The target is an HNH nuclease domain-containing protein from Actinomycetota: MRARPDPAPEPAGSRGSAPDDRRPALTDGRGHAERLRDAVVRQGGRCFWCGRPFSDLVAPTTDHVVPRVKGGPSWPENEVAACRRCNAERGHTTPVDWLEECVRRGWPADPSALDATLATLETAIVRRGGQRRARPYVHSQRRRLSRSGPGQERST

The starting antibody Fv, with VH and VL each numbered sequentially, is: VH: EVKLEESGGGLVQPGGSMKLSCVASGFTFDDYAFNWVRQSPEKGLEWVAEILKKSRNYGTHYAESVKGRFTISRDDSKSSVYLQMNNLRPEDTGIYYCTRDLFVYLAYWGQGTLVTVSA VL: DIVLTQSPASLAVSLGQRATISCRASESTLYNNKPGFNWFQQKPGQPPKLLIYSLSKLASGVPARFSGSGSGTDFSLNIHPMEEDDIAMYFCQQIHNGKRTFGGGTKLEIK

The two are predicted to dock like this:
Amino acid sequence: MRARPDPAPEPAGSRGSAPDDRRPALTDGRGHAERLRDAVVRQGGRCFWCGRPFSDLVAPTTDHVVPRVKGGPSWPENEVAACRRCNAERGHTTPVDWLEECVRRGWPADPSALDATLATLETAIVRRGGQRRARPYVHSQRRRLSRSGPGQERST
Amino acid sequence: EVKLEESGGGLVQPGGSMKLSCVASGFTFDDYAFNWVRQSPEKGLEWVAEILKKSRNYGTHYAESVKGRFTISRDDSKSSVYLQMNNLRPEDTGIYYCTRDLFVYLAYWGQGTLVTVSA
Amino acid sequence: DIVLTQSPASLAVSLGQRATISCRASESTLYNNKPGFNWFQQKPGQPPKLLIYSLSKLASGVPARFSGSGSGTDFSLNIHPMEEDDIAMYFCQQIHNGKRTFGGGTKLEIK
């Protein structure tokens, strides 16, 4: 184990190493596909939103928790595995509004899993910097989650 | 504090129409979904209708027993929810409650307004 | 539509003892944790009051002697120890496909 876990391993060599455009898998779909498979494993083989198992008929897709049009990064911390139905029907709906819809449909929506995902994303944003639009979006959604239960809402 | 006040109930003949109102205060009306729930001695609690908030395109859902006869609506500028009831039947008799959701839970209820459908 | 069947319809419990109210859903849920399953308490002359939400979470101000549990099609509300303030009607309620249904209610009394 390194003594310091994360100085963004900006490889010291990356400045001086010019890999002649022979960047292997950096052209992407490969990195994207690996991230999606990792998300599926983390989620126990089930859609993040509706909880149904992935199968030959229910294929996983990448869904951005903060939509890209709202400033969401293409980072693993912002990516969940969702079935095509949830991805399409959610569209650009906020995570908490979509979670409400999932519960309304009778699905085993998981507010704790969403909050954990948002917390991880928030930490990544702080560490990497930037993301001017995603930061307040994540903060707002986490606030809504912290106040989403009758036993957790404070009197106004 | 959250406050919901229903009005518009009363006596009506079968086949008649009636419109219920629910005026809300103590919170930002636009941020919440609303429901009507009715209660009678014979049928107990029955959910009637739901109207979602603006960010959810004001979507509506109805119990099968009222679909086609009842219409839920809202006016955000007046902090009000409405239930238009047409072709009323004796089995529609009951106390009608307006409720505000917290997330999806029926957390806040008004005191109700009595609707009696009788010849 | 999911039908909720409560039992018993009426229950008398001695002060300090445990009251258990059952609710059975007509269809199996796909998952054990069902956030749309709730319990309501109603005292005479009052509207229903949310008691337990998301299967087992206590609503604001609800004492810890109340608890909810269940999975699949079988759910229960427990009150222990029973107190006079708990004399009321109790209703289970669920959300599925944008529709809500309630159980028929259980009248809880002191023996």

All structures here are models, so every effect on binding is a prediction rather than a measurement.

The first mutant combines VH R56H with VL Y31L. VH R56 lies against target D97 and forms a salt bridge with E101, while VL Y31 rests on target P108. Computed binding goes down. The histidine hydrogen-bonds to target E100 but gives up the salt bridge, and the leucine makes no lasting contact. Either shorter side chain could be responsible.

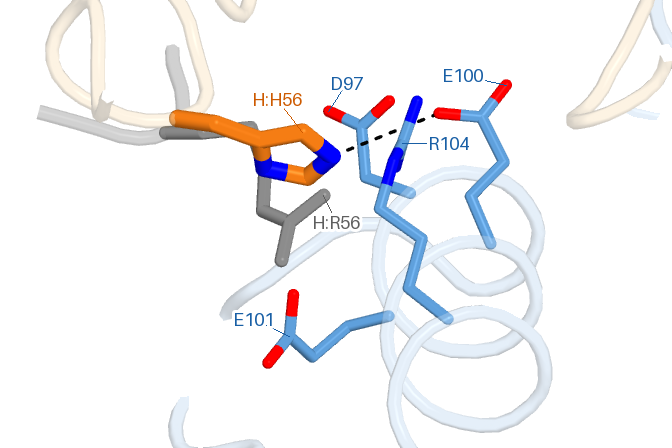
VH R56H beside target D97, E100, E101 and R104, with the old side chain gray, the new one orange and target residues blue. The close-ups each come from a single predicted structure, whose polar contacts are dashed; a bond that most other predictions lack is treated as absent in the text.

In CDR-H3, VH V104S, Y105I and A107L are made together. The valine sits against E100, V103 and R104 of a target helix; the tyrosine touches target P150, which the alanine grazes. The combination is computed to be unfavorable. Isoleucine and leucine both reach P150, but serine loses E100 while hydrogen-bonding to the R104 backbone. Reduced nonpolar packing against the helix may contribute.

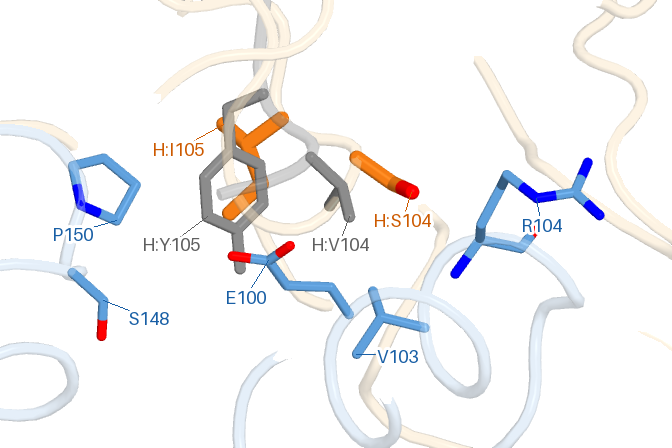
VH V104S and Y105I with target E100, V103, R104 and P150.

VH F103L accompanies VH A107V. The phenylalanine bridges helical target residues L99, E100, V103 and S148, while the alanine borders P150. This mutant is a poorer predicted binder. Valine gains contact with P150, but leucine no longer reaches target V103, suggesting that it fills the site less completely than the ring.

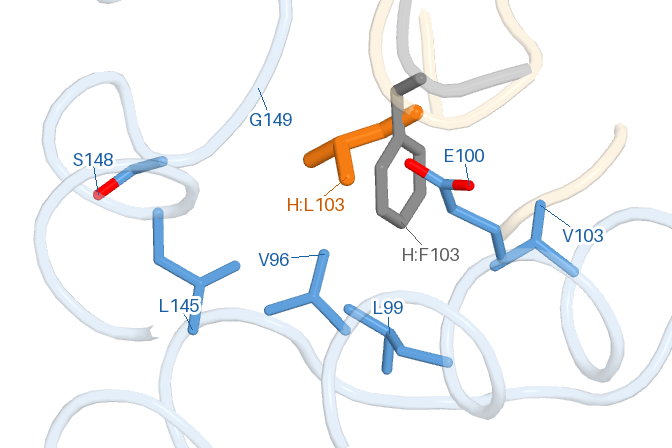
VH F103L among target L99, E100, V103 and S148.

VH F103Q alters the same ring, alongside L52D in CDR-H2, where the leucine leans on target R104. The pair is predicted to weaken binding greatly. Glutamine retains only target S148, probably because a polar amide suits this partly hydrophobic patch badly. The aspartate forms a salt bridge with R104 but also lies near the like-charged target E101.

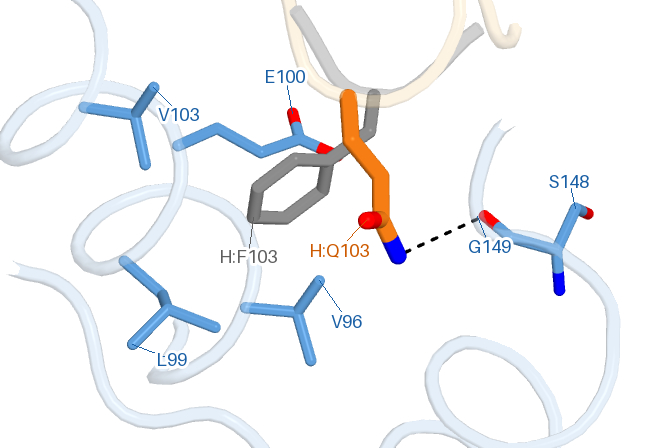
VH F103Q with target L99, E100, V103 and S148.

VH Y108I and VL N33I replace a tyrosine with no persistent target contact and an asparagine that only brushes target P108. Computed binding is essentially unchanged. Neither isoleucine engages the target any further, so the added aliphatic surface apparently goes unused.

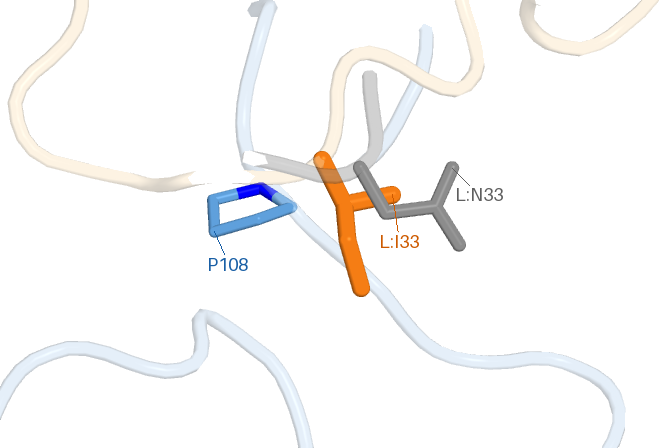
VL N33I near target P108.

Another mutant carries VL N33D, S60G and I95D. The asparagine skims target P108, the serine skims P150 and G151, and the isoleucine, in CDR-L3, presses against R104. The set is computed to be strongly unfavorable. The complex cannot be modeled with confidence, so the new contacts are unknown. Placing a charge at a nonpolar packing position such as VL 95 is one possible cause.

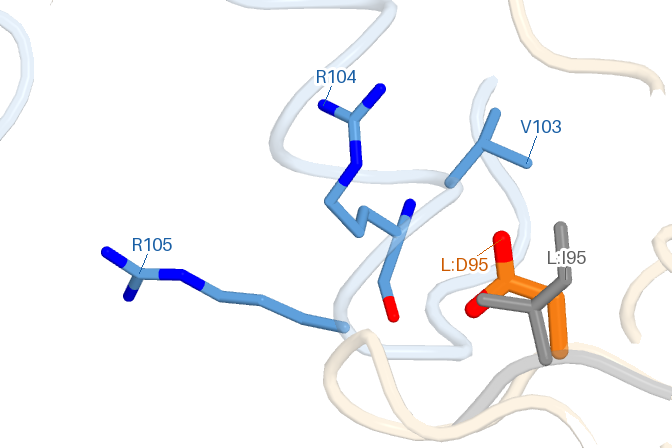
VL I95D, overlaid on the current lead's pose, with target V103, R104 and R105.

VH V104F enlarges the valine lying against the target helix, and VL H96A trims a histidine at the fringe of target R104, R105 and G106. Computed binding goes down. The pose shifts, the phenylalanine loses target E100, and VL N97 loses its backbone hydrogen bond to R104. The ring may be too bulky for this space.

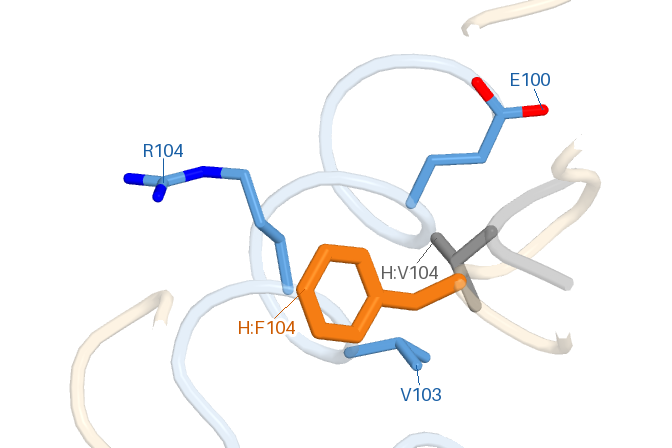
VH V104F beside target E100, V103 and R104.

VH L102Y and Y105F concern the start of the target's C-terminal loop, where the leucine covers S148, G149 and P150 and the tyrosine touches P150. These edits are predicted to weaken binding. Phenylalanine preserves its contact, whereas the new tyrosine keeps only S148. Lost coverage of the loop is the likelier explanation.

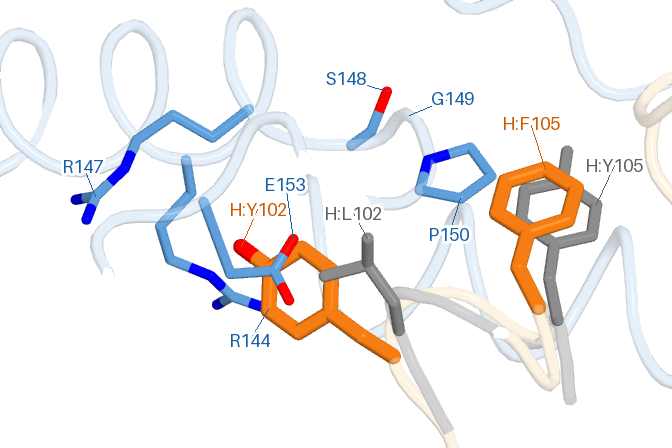
VH L102Y and Y105F with target S148, G149 and P150.

VL N33Y and N97Y replace the asparagine bordering target P108 and one whose backbone hydrogen-bonds to target R104 and R105. Predicted binding stays about level, and the starting design remains the current lead. VL Y97 lies against R105 and hydrogen-bonds to target W107, but loses the backbone bond to R105, while VL Y33 finds no stable partner. Gains and losses may cancel.

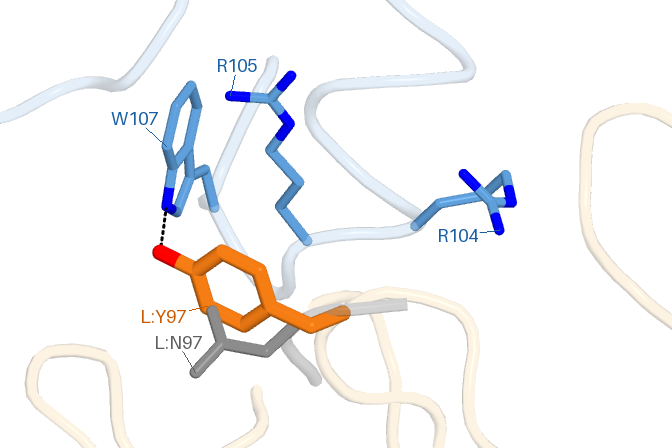
VL N97Y with target R104, R105 and W107.

VH L102Q revisits the leucine over target S148 to P150, together with VL N32G and F37P at CDR-L1 positions lacking regular target contact. The mutant is a better predicted binder and becomes the current lead, with all three edits carried forward. Glutamine keeps P150 and hydrogen-bonds to the target R147 backbone, which suits its flexible, polar side chain. The VL edits remain out of contact but may reshape their loop, since VL Y31, K34 and P35 now meet target R52, P108 and G106, respectively. The contributions cannot be separated.

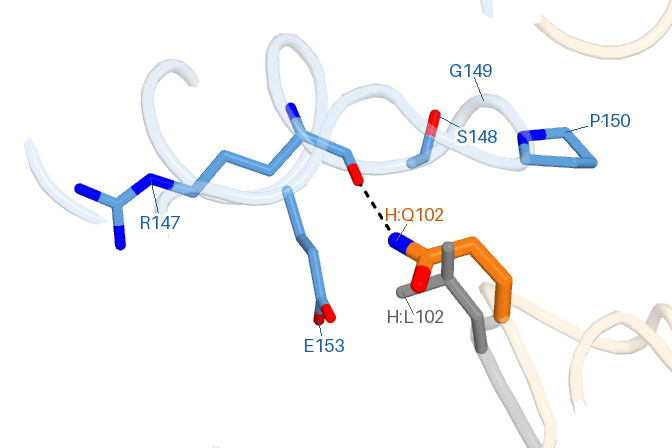
VH L102Q with target R147, S148, G149 and P150.

On this background come VH K53H, VH V104K and VL G98E. The lysine forms salt bridges with target D97 and E100, the valine touches E100 and V103, and the glycine's backbone bonds to R104. Computed binding goes down sharply. Histidine trades the salt bridges for hydrogen bonds to target E100 and R144, and the new lysine sits against positively charged R104. The glutamate pairs with R104, but VH E50 loses its own salt bridge to that residue. Disrupted charge pairing plausibly explains the decline.

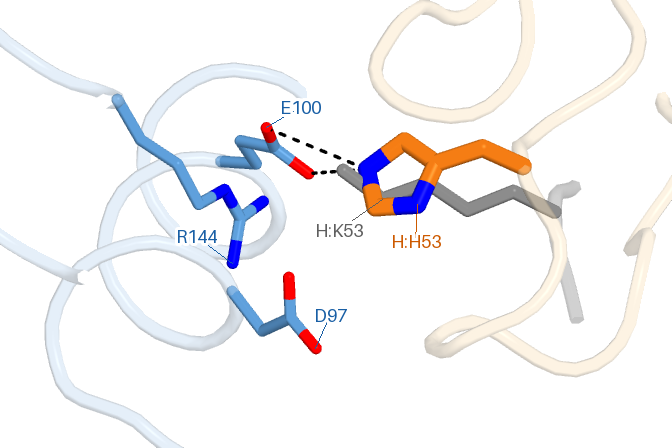
VH K53H with target D97, E100 and R144.

VH Q102R, V104Y and Y108S alter the glutamine bonded to target R147, the valine against the helix, and a tyrosine now grazing target G151 and E153. The result is a much poorer predicted binder. Arginine touches only S148, abandoning R147 and P150, and serine has no lasting contact. The new tyrosine keeps the helix contacts but may crowd R104, which loses packing with VH E50 and a hydrogen bond with VH H61.

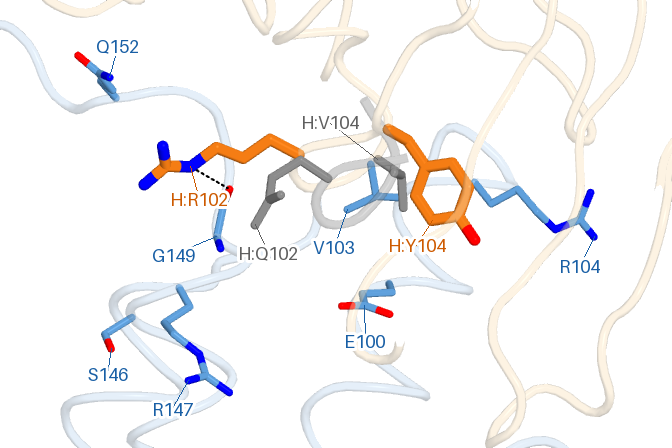
VH Q102R and V104Y with target E100, V103, R104 and R147.

VH Y32I is paired with VL I95T. In the current lead, this CDR-H1 tyrosine hydrogen-bonds to target E153, and the isoleucine abuts R104. The pair is computed to be unfavorable. Isoleucine at VH 32 has no hydroxyl to offer and loses contact. Threonine still touches R104, though its smaller, more polar side chain may pack less well.

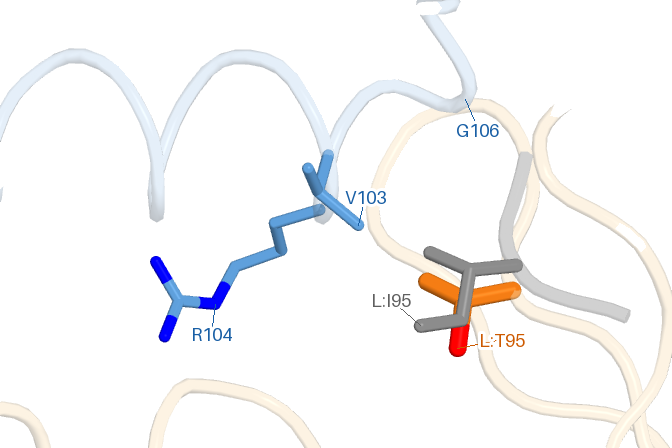
VL I95T with target V103, R104 and G106.

VL S60F and G98Y modify residues whose backbones hydrogen-bond to target P150 and R104, respectively; the serine also touches G151. Together they are predicted to strengthen binding, and both enter the current lead. The backbone bonds survive, phenylalanine extends to target Q152, and tyrosine lies along E101, R104 and R105, hydrogen-bonding to E101 and R105. VH E1 also reaches target S155 and T156, although VH K53 loses its salt bridge to E100. The rings probably help by adding surface while preserving the backbone pairing, but neither is tested alone.

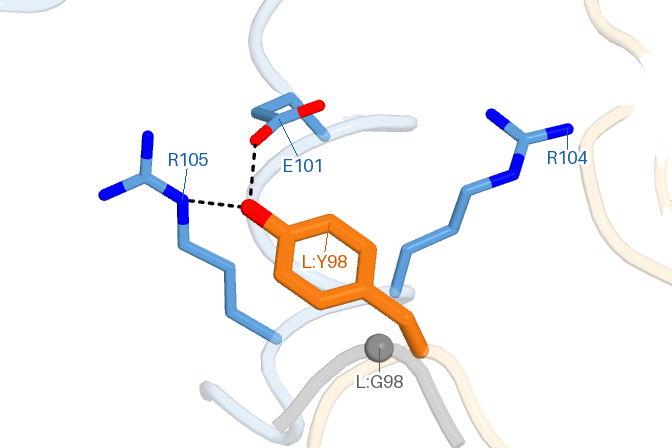
VL G98Y with target E101, R104 and R105.

The best design overall carries VH L102Q and VL N32G, F37P, S60F and G98Y. It is a far better predicted binder than the start, with a confidently modeled interface: VH: EVKLEESGGGLVQPGGSMKLSCVASGFTFDDYAFNWVRQSPEKGLEWVAEILKKSRNYGTHYAESVKGRFTISRDDSKSSVYLQMNNLRPEDTGIYYCTRDQFVYLAYWGQGTLVTVSA VL: DIVLTQSPASLAVSLGQRATISCRASESTLYGNKPGPNWFQQKPGQPPKLLIYSLSKLAFGVPARFSGSGSGTDFSLNIHPMEEDDIAMYFCQQIHNYKRTFGGGTKLEIK

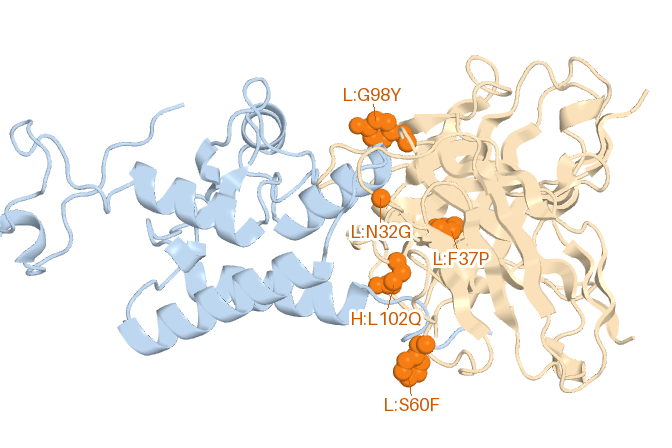
The final complex, with the target pale blue, the binder pale orange and side chains that differ from the start shown as orange spheres.

The predictions favor a binder that holds both the target helix from V96 to R105 and the region from R147 onward. Along the helix, they favor acidic VH E50 and D101 around target R104, basic VH K53 and R56 facing target D97 and E101, an aromatic ring at VH 103, a compact valine at VH 104, and nonpolar VH L52 and VL I95. Glutamine at VH 102 suits the target's R147 backbone and P150, while aromatics at VL 60 and 98 extend existing backbone contacts. Because every mutant combines edits, these assignments remain inferences. The models argue against shrinking VH F103, making VH 104 bulky or polar, placing tyrosine or arginine at VH 102, making VL 95 polar, and exchanging the CDR-H2 basic residues for histidine.